The nanobody in this design run covers an exposed strand and its neighboring loops and helices on a small secreted protein from the fungal order Xylariales, a surface that mixes acidic and hydrophobic side chains.

The target: MQFSTTFNAIMALALGSNAASINARQEPMVASINTYNTAECSDLPQNGIELLSESVGKCGSYEWELLGVMPYIFESNCTFTVYSGADCSGTSTDVDSFICAESGESYKLTC

The starting nanobody: QVQLQESGGGLVQAGGSLRLSCAVSGSIGTIDRMGWYRQAPGKQREFVASITSDGITDYRDSVKGRFTISRDNAKNTVYLQMNSLKPEDTAVYYCNAPIRNKKVPGVRFHYWGQGTQVTVSS

The two are predicted to dock like this:
């Protein structure tokens, strides 16, 4: 009975989100990342991360405590990767859309 | 570090009113859209209301006419006036604001508050 209550980032964003509010000068959003207090993404998502095109290829770090991440990648040629160490160091894990992964200490979106 | 702090929850009888507030501290720029969500025990978090910096509002159908969202842009604070409260409005109410990250180009954060409990007794 553990699998039925987890929201995806897209559902949370669509219900009152930025998706309906488009400025002509905003860069396209390439991915949306839900973050979780559990490594298995079993709780409600907490703060989220939107990755715009300018972030592609750049190492990111987290600004709050979290253990799990679940990406939604809008561009099919892009890959979201989490890293065990800071500054995209250590063991890397590529994460498909809607798949939960342990957050590690850093991440990167490559296209 | 950005923080969202909700306040104004409590216990109220059906038909009563409450006014929720959410203040954003650690200002990192202009916040375009702010909103309220709620989650009752055993249920999924659901949208309640949102407001843009120019005052464009949106509401869940079940609260239209009873709830009013407003904001004070100078204080980065959003309010939810809740009237004619019903037991089904019982939930933890969360404030939400997407904020652009000034330190990492192309990253925008969606911040959530810790929530404030609203309990409506019949």
């Amino acid at each position: 009975m553990q699998f039925s209550t987890t929201f995806n980032a897209i559902m949370a964003l669509a219900l009152g989100s930025n998706a309906a509010s488009i400025n002509a000068r905003q860069e396209p959003m390439v991915a949306s990342i839900n973050t979780y207090n559990t490594a298995e993404c079993s709780d409600l998502p907490q703060n989220g991360i939107e990755l715009l095109s300018e972030s592609v290829g750049k190492c990111g770090s987290y600004e709050w405590e979290l253990l799990g991440v679940m990406p939604y990648i809008f561009e099919s040629n892009c890959t979201f990767t989490v890293y065990s160490g800071a500054d995209c160091s250590g063991t890397s894990t590529d994460v498909d859309s809607f798949i939960c992964a342990e957050s590690g200490e850093s991440y990167k979106l490559t296209c | 570090q950005v923080q969202l702090q909700e306040s104004g929850g409590g216990l109220v009888q059906a038909g009563g009113s409450l006014r929720l507030s959410c203040a954003v501290s650690g200002s990192i720029g202009t916040i375009d859209r702010m909103g309220w969500y709620r989650q009752a025990p055993g249920k999924q978090r659901e949208f309640v209301a949102s407001i843009t910096s120019d005052g464009i509002t949106d509401y869940r159908d079940s609260v239209k006419g009873r709830f009013t969202i407003s904001r004070d842009n100078a204080k980065n604070t959003v309010y939810l006036q809740m009237n004619s409260l019903k037991p089904e409005d019982t939930a933890v109410y969360y404030c939400n604001a997407p904020i652009r990250n000034k330190k990492v180009p192309g990253v925008r954060f969606h911040y959530w508050g810790q929530g404030t409990q609203v309990t409506v007794s019949s």

Residues are numbered sequentially along each chain, not by an antibody scheme. Every structure and binding outcome here comes from a prediction model rather than an experiment. Each variant makes one edit to the binder and is compared with the baseline, the best design so far.

## Variant 1: position 109

Does F109->I leave binding unchanged?

Result: No, predicted binding rises sharply, and this becomes the baseline.

In CDR3, phenylalanine rests against the target's I49, E63 and W64, while isoleucine keeps only W64. The binder shifts, its R33 reaching the target's Q26 and E50, and its T52 meeting I22. The smaller hydrophobic side chain may allow a better overall fit.

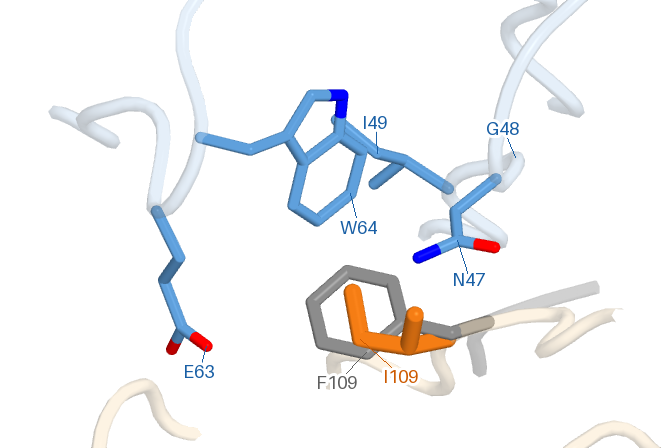
F109->I near the target's I49, E63 and W64, with the old side chain gray, the new one orange and target residues blue. Throughout, dashed lines are the polar contacts of just the one model drawn; the description keeps to bonds found in a majority of the models.

## Variant 2: position 108

Does R108->A help or hurt?

Result: It hurts badly in the prediction.

This CDR3 arginine forms a salt bridge with the target's E50, hydrogen-bonds to the backbones of E27 and E50, and lies against L52. With alanine, the model cannot place the binder reliably, suggesting that the long, positive side chain is an anchor.

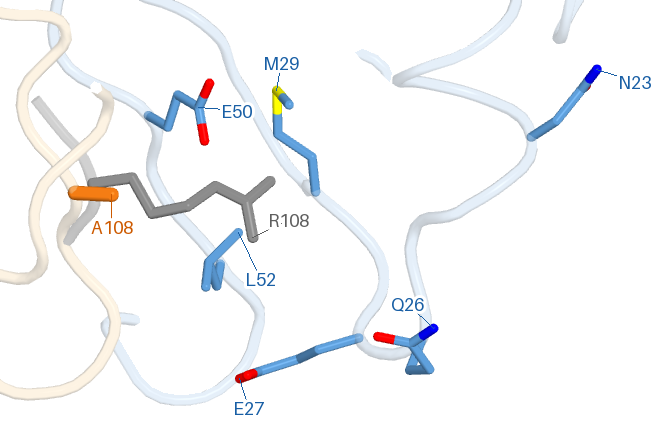
R108->A with the target's E27, E50 and L52.

## Variant 3: position 106

Does G106->L hurt binding?

Result: Yes, predicted binding is far weaker.

Leucine preserves this CDR3 glycine's backbone hydrogen bond to the target's L52 and adds packing on E54, S55 and K58. Across the interface, however, the binder's T52, T57 and D58 lose their hold on the target. Those losses may outweigh the local gains.

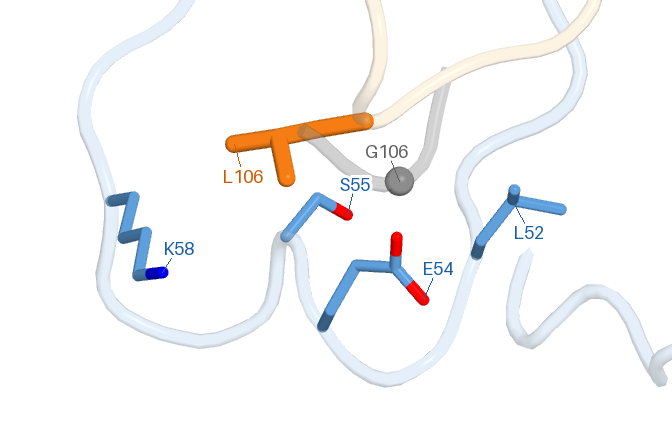
G106->L with the target's L52, E54, S55 and K58.

## Variant 4: position 110

After H110->R, how well does the nanobody bind?

Result: Better, by prediction, so the edit joins the baseline.

Both residues pair backbones with the target's G48 from CDR3. Arginine gives up histidine's contacts with M11, but turns a hydrogen bond with E50 into a salt bridge and reaches S32 and N34. Its length and charge seem to suit this polar patch, despite some losses elsewhere.

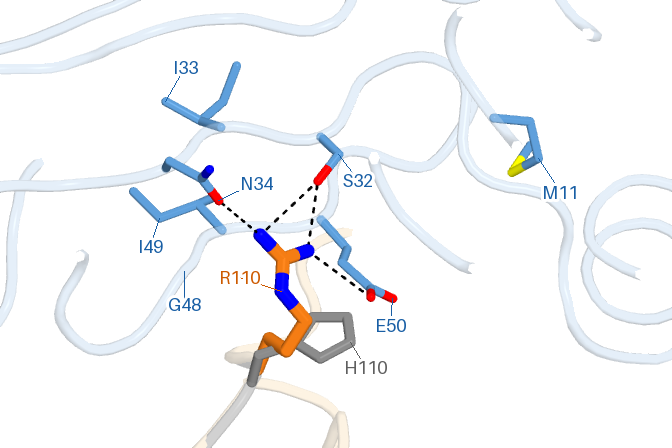
H110->R with the target's M11, S32, N34, G48 and E50.

## Variant 5: position 100

Does R100->A leave binding unchanged?

Result: No, computed binding goes down.

Another CDR3 arginine, R100 forms salt bridges with the target's E27 and E54 and leans on L52. Alanine makes no lasting contact, the binder moves, and its R108 loses the bond to E27. Positive charge here probably steadies the loop.

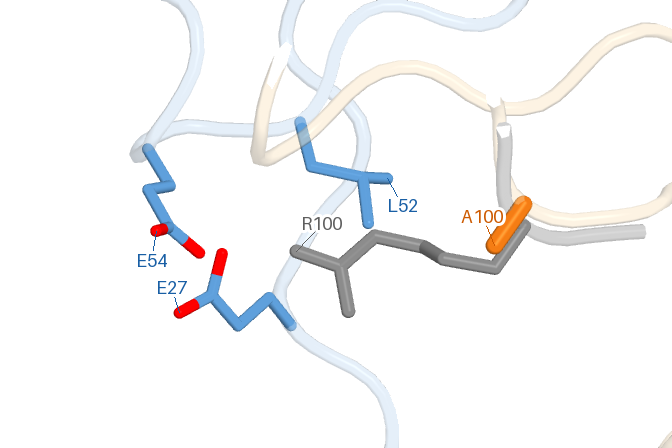
R100->A with the target's E27, L52 and E54.

## Variant 6: position 111

Does Y111->V help or hurt?

Result: It is predicted to hurt a great deal.

This CDR3 tyrosine only grazes the target's N47, and valine packs against it, so local contacts don't explain the drop. The binder does shift, and its R33 loses the salt bridge to the target's E50. Tyrosine may support the binding geometry indirectly.

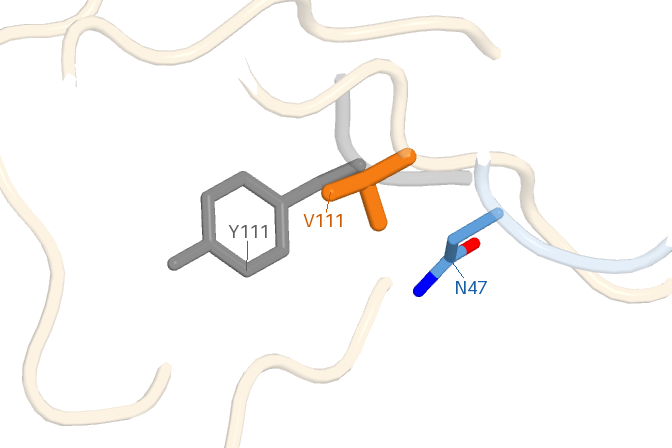
Y111->V beside the target's N47.

## Variant 7: position 108

Does R108->A hurt binding now that the baseline carries R110?

Result: Yes, predicted binding again falls steeply.

Removing the side chain that engages the target's E27, E50 and L52 once more leaves no dependable binding arrangement. The binder's R110 apparently cannot stand in for it, even though it also pairs with E50.

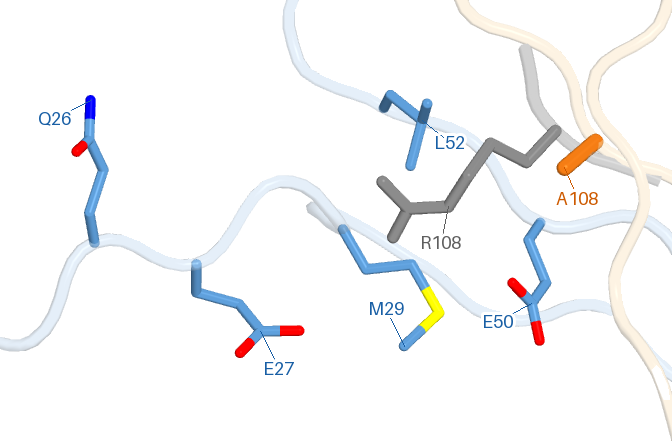
R108->A with the target's Q26, E27, M29, E50 and L52.

## Variant 8: position 58

After D58->E, how well does the nanobody bind?

Result: Probably about as well as before, the model says, and the baseline stays.

In CDR2, aspartate sits against the target's N18. The longer glutamate keeps the charge but merely brushes S21, which suggests the N18 contact contributes little.

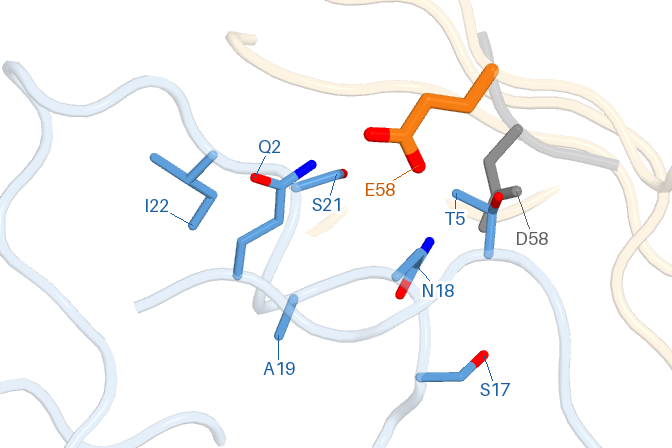
D58->E near the target's N18 and S21.

## Variant 9: position 109

Does I109->K leave binding unchanged?

Result: No, modelled binding weakens.

Lysine still lies on the target's W64, but brings a charge to a spot that seems to prefer a compact hydrophobic group. In the framework, the binder's W112 loses its backbone hydrogen bond to the target's N47, while Y37 picks up L13.

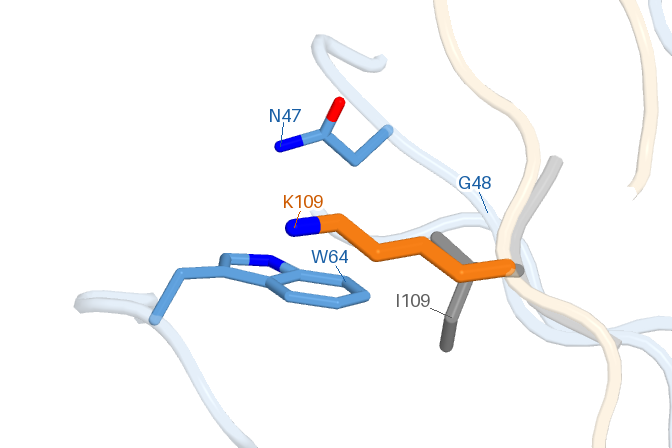
I109->K with the target's N47, G48 and W64.

## Variant 10: position 101

Does N101->K help or hurt?

Result: Neither, in the prediction, so asparagine stays.

The CDR3 hydrogen bond to the target's E63 becomes a salt bridge, and the framework gains packing on the target's L13 and L44. These additions bring no clear benefit, perhaps because water competes for the charged pair.

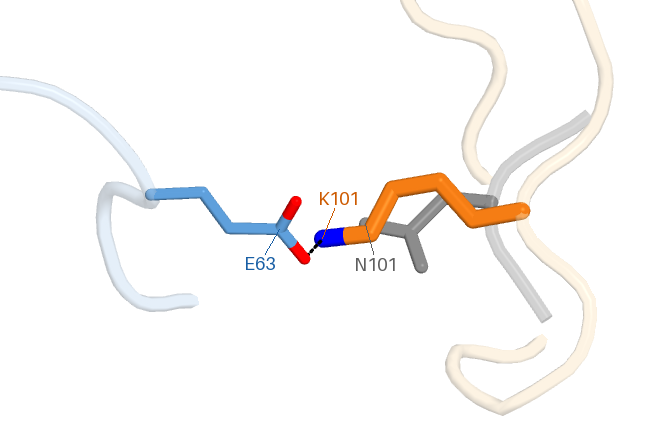
N101->K beside the target's E63.

## Variant 11: position 56

Does I56->S hurt binding?

Result: No, predicted binding is essentially unchanged, and the baseline stands.

This CDR2 isoleucine rests on the target's R25. The small, polar serine has no consistent partner, and the binder's D58 also leaves the target's N18. Both contacts appear dispensable.

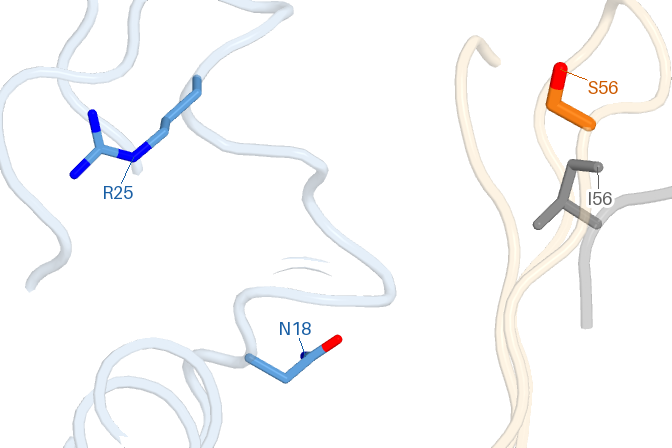
I56->S near the target's N18 and R25.

## Variant 12: position 108

After R108->G, how well does the nanobody bind?

Result: Far less well, according to the model.

Like alanine, glycine yields no trustworthy placement. Either could in principle keep the backbone bond to the target's E50, so the likely cause is the missing side chain, with its salt bridge and packing.

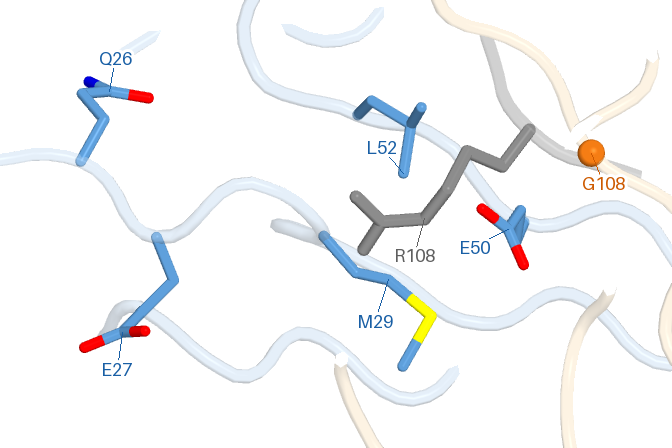
R108->G with the target's E27, E50 and L52.

## Variant 13: position 58

Does D58->S leave binding unchanged?

Result: Yes, computed binding is about the same, and the edit is not kept.

Serine touches the target's N18 just as aspartate does. Taken with the glutamate variant, this suggests that neither charge nor exact length matters much here.

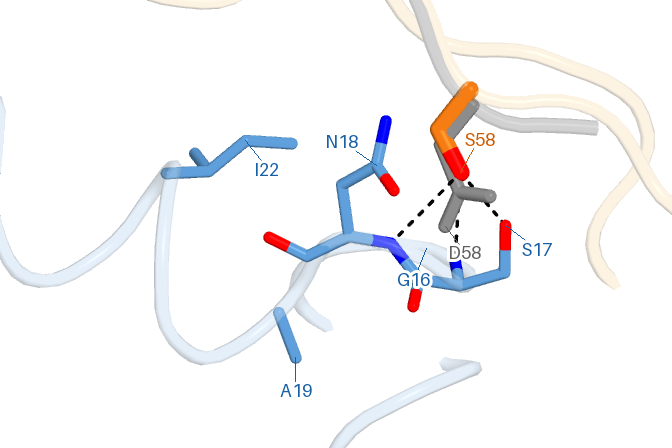
D58->S near the target's S17, N18 and I22.

## Variant 14: position 98

Does P98->V help or hurt?

Result: It helps in the prediction and enters the baseline.

Near the start of CDR3, proline packs against the target's E50, which valine hardly reaches. The gains come elsewhere, as the binder's D32 and T52 engage the target's Q26. Removing proline's rigid ring may let the loops settle more favorably.

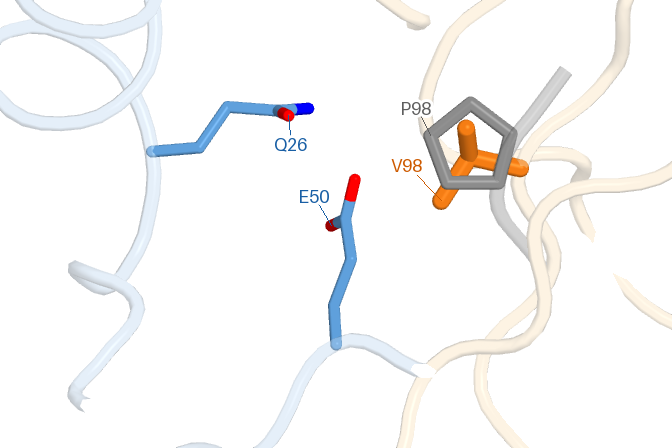
P98->V with the target's Q26 and E50.

## Variant 15: position 110

Does R110->H hurt binding?

Result: Yes, restoring histidine is predicted to cost a lot.

The backbone bond to the target's G48 survives, but the bonds to S32 and N34 vanish and the E50 salt bridge reverts to a hydrogen bond. The binder shifts, and its D32 and R33 release the target's Q26. Arginine's reach and charge again look important.

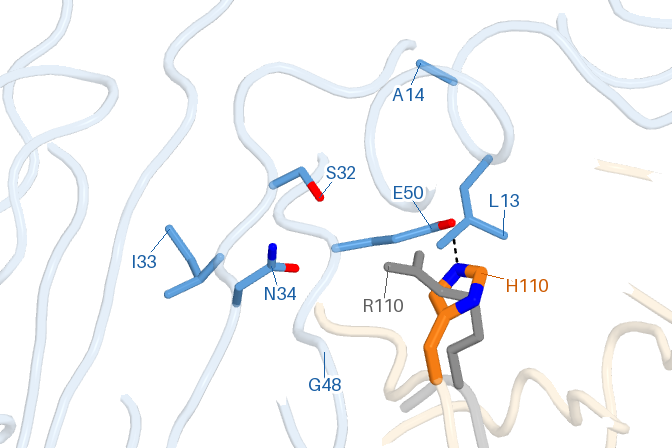
R110->H with the target's L13, S32, N34, G48 and E50.

## Variant 16: position 106

After G106->Y, how well does the nanobody bind?

Result: About as well as before, by prediction, so glycine stays.

Tyrosine keeps the backbone bond to the target's L52 and packs on E54, S55 and K58, as leucine did on an earlier baseline. Bulk alone therefore cannot account for leucine's large penalty, and the local contacts don't explain the difference.

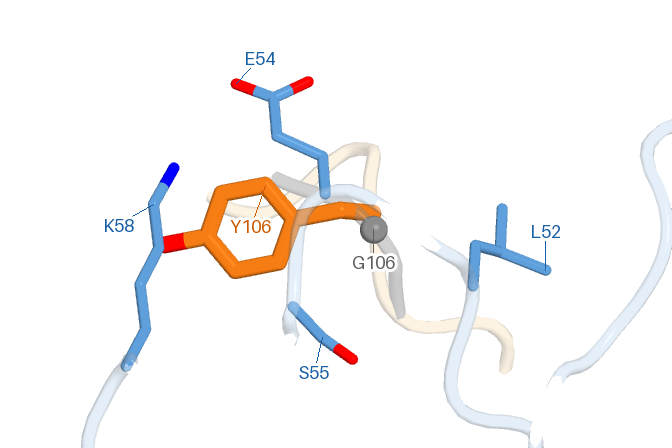
G106->Y with the target's L52, E54, S55 and K58.

## What this target wants

The best design combines F109->I, H110->R and P98->V. It has a confidently modelled interface and is predicted to bind far better than the starting nanobody.

Its sequence: QVQLQESGGGLVQAGGSLRLSCAVSGSIGTIDRMGWYRQAPGKQREFVASITSDGITDYRDSVKGRFTISRDNAKNTVYLQMNSLKPEDTAVYYCNAVIRNKKVPGVRIRYWGQGTQVTVSS

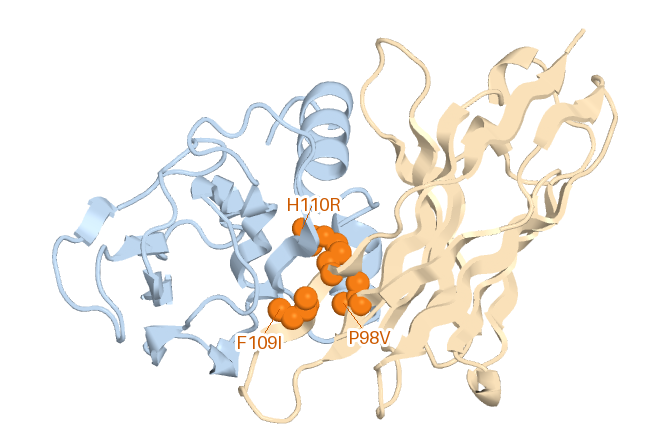
The final complex, with the target pale blue, the binder pale orange and the side chains that differ from the start as orange spheres.

The predictions favor a CDR3 that bonds backbone to backbone with the target's G48, E50 and L52 while offering arginines to its acidic residues. The binder's R108 and R110 pair with E50, as does the untested R33 in CDR1, and R100 pairs with E27. Binder position 109 does best with a compact hydrophobic side chain against the target's W64, 98 with valine over proline, and 111 with tyrosine over valine.

Binder positions 56, 58 and 101 tolerate the edits tried, and extra bulk at 106 earns nothing. The predictions argue against shortening the arginines at 100, 108 or 110, and against lysine at 109 or leucine at 106.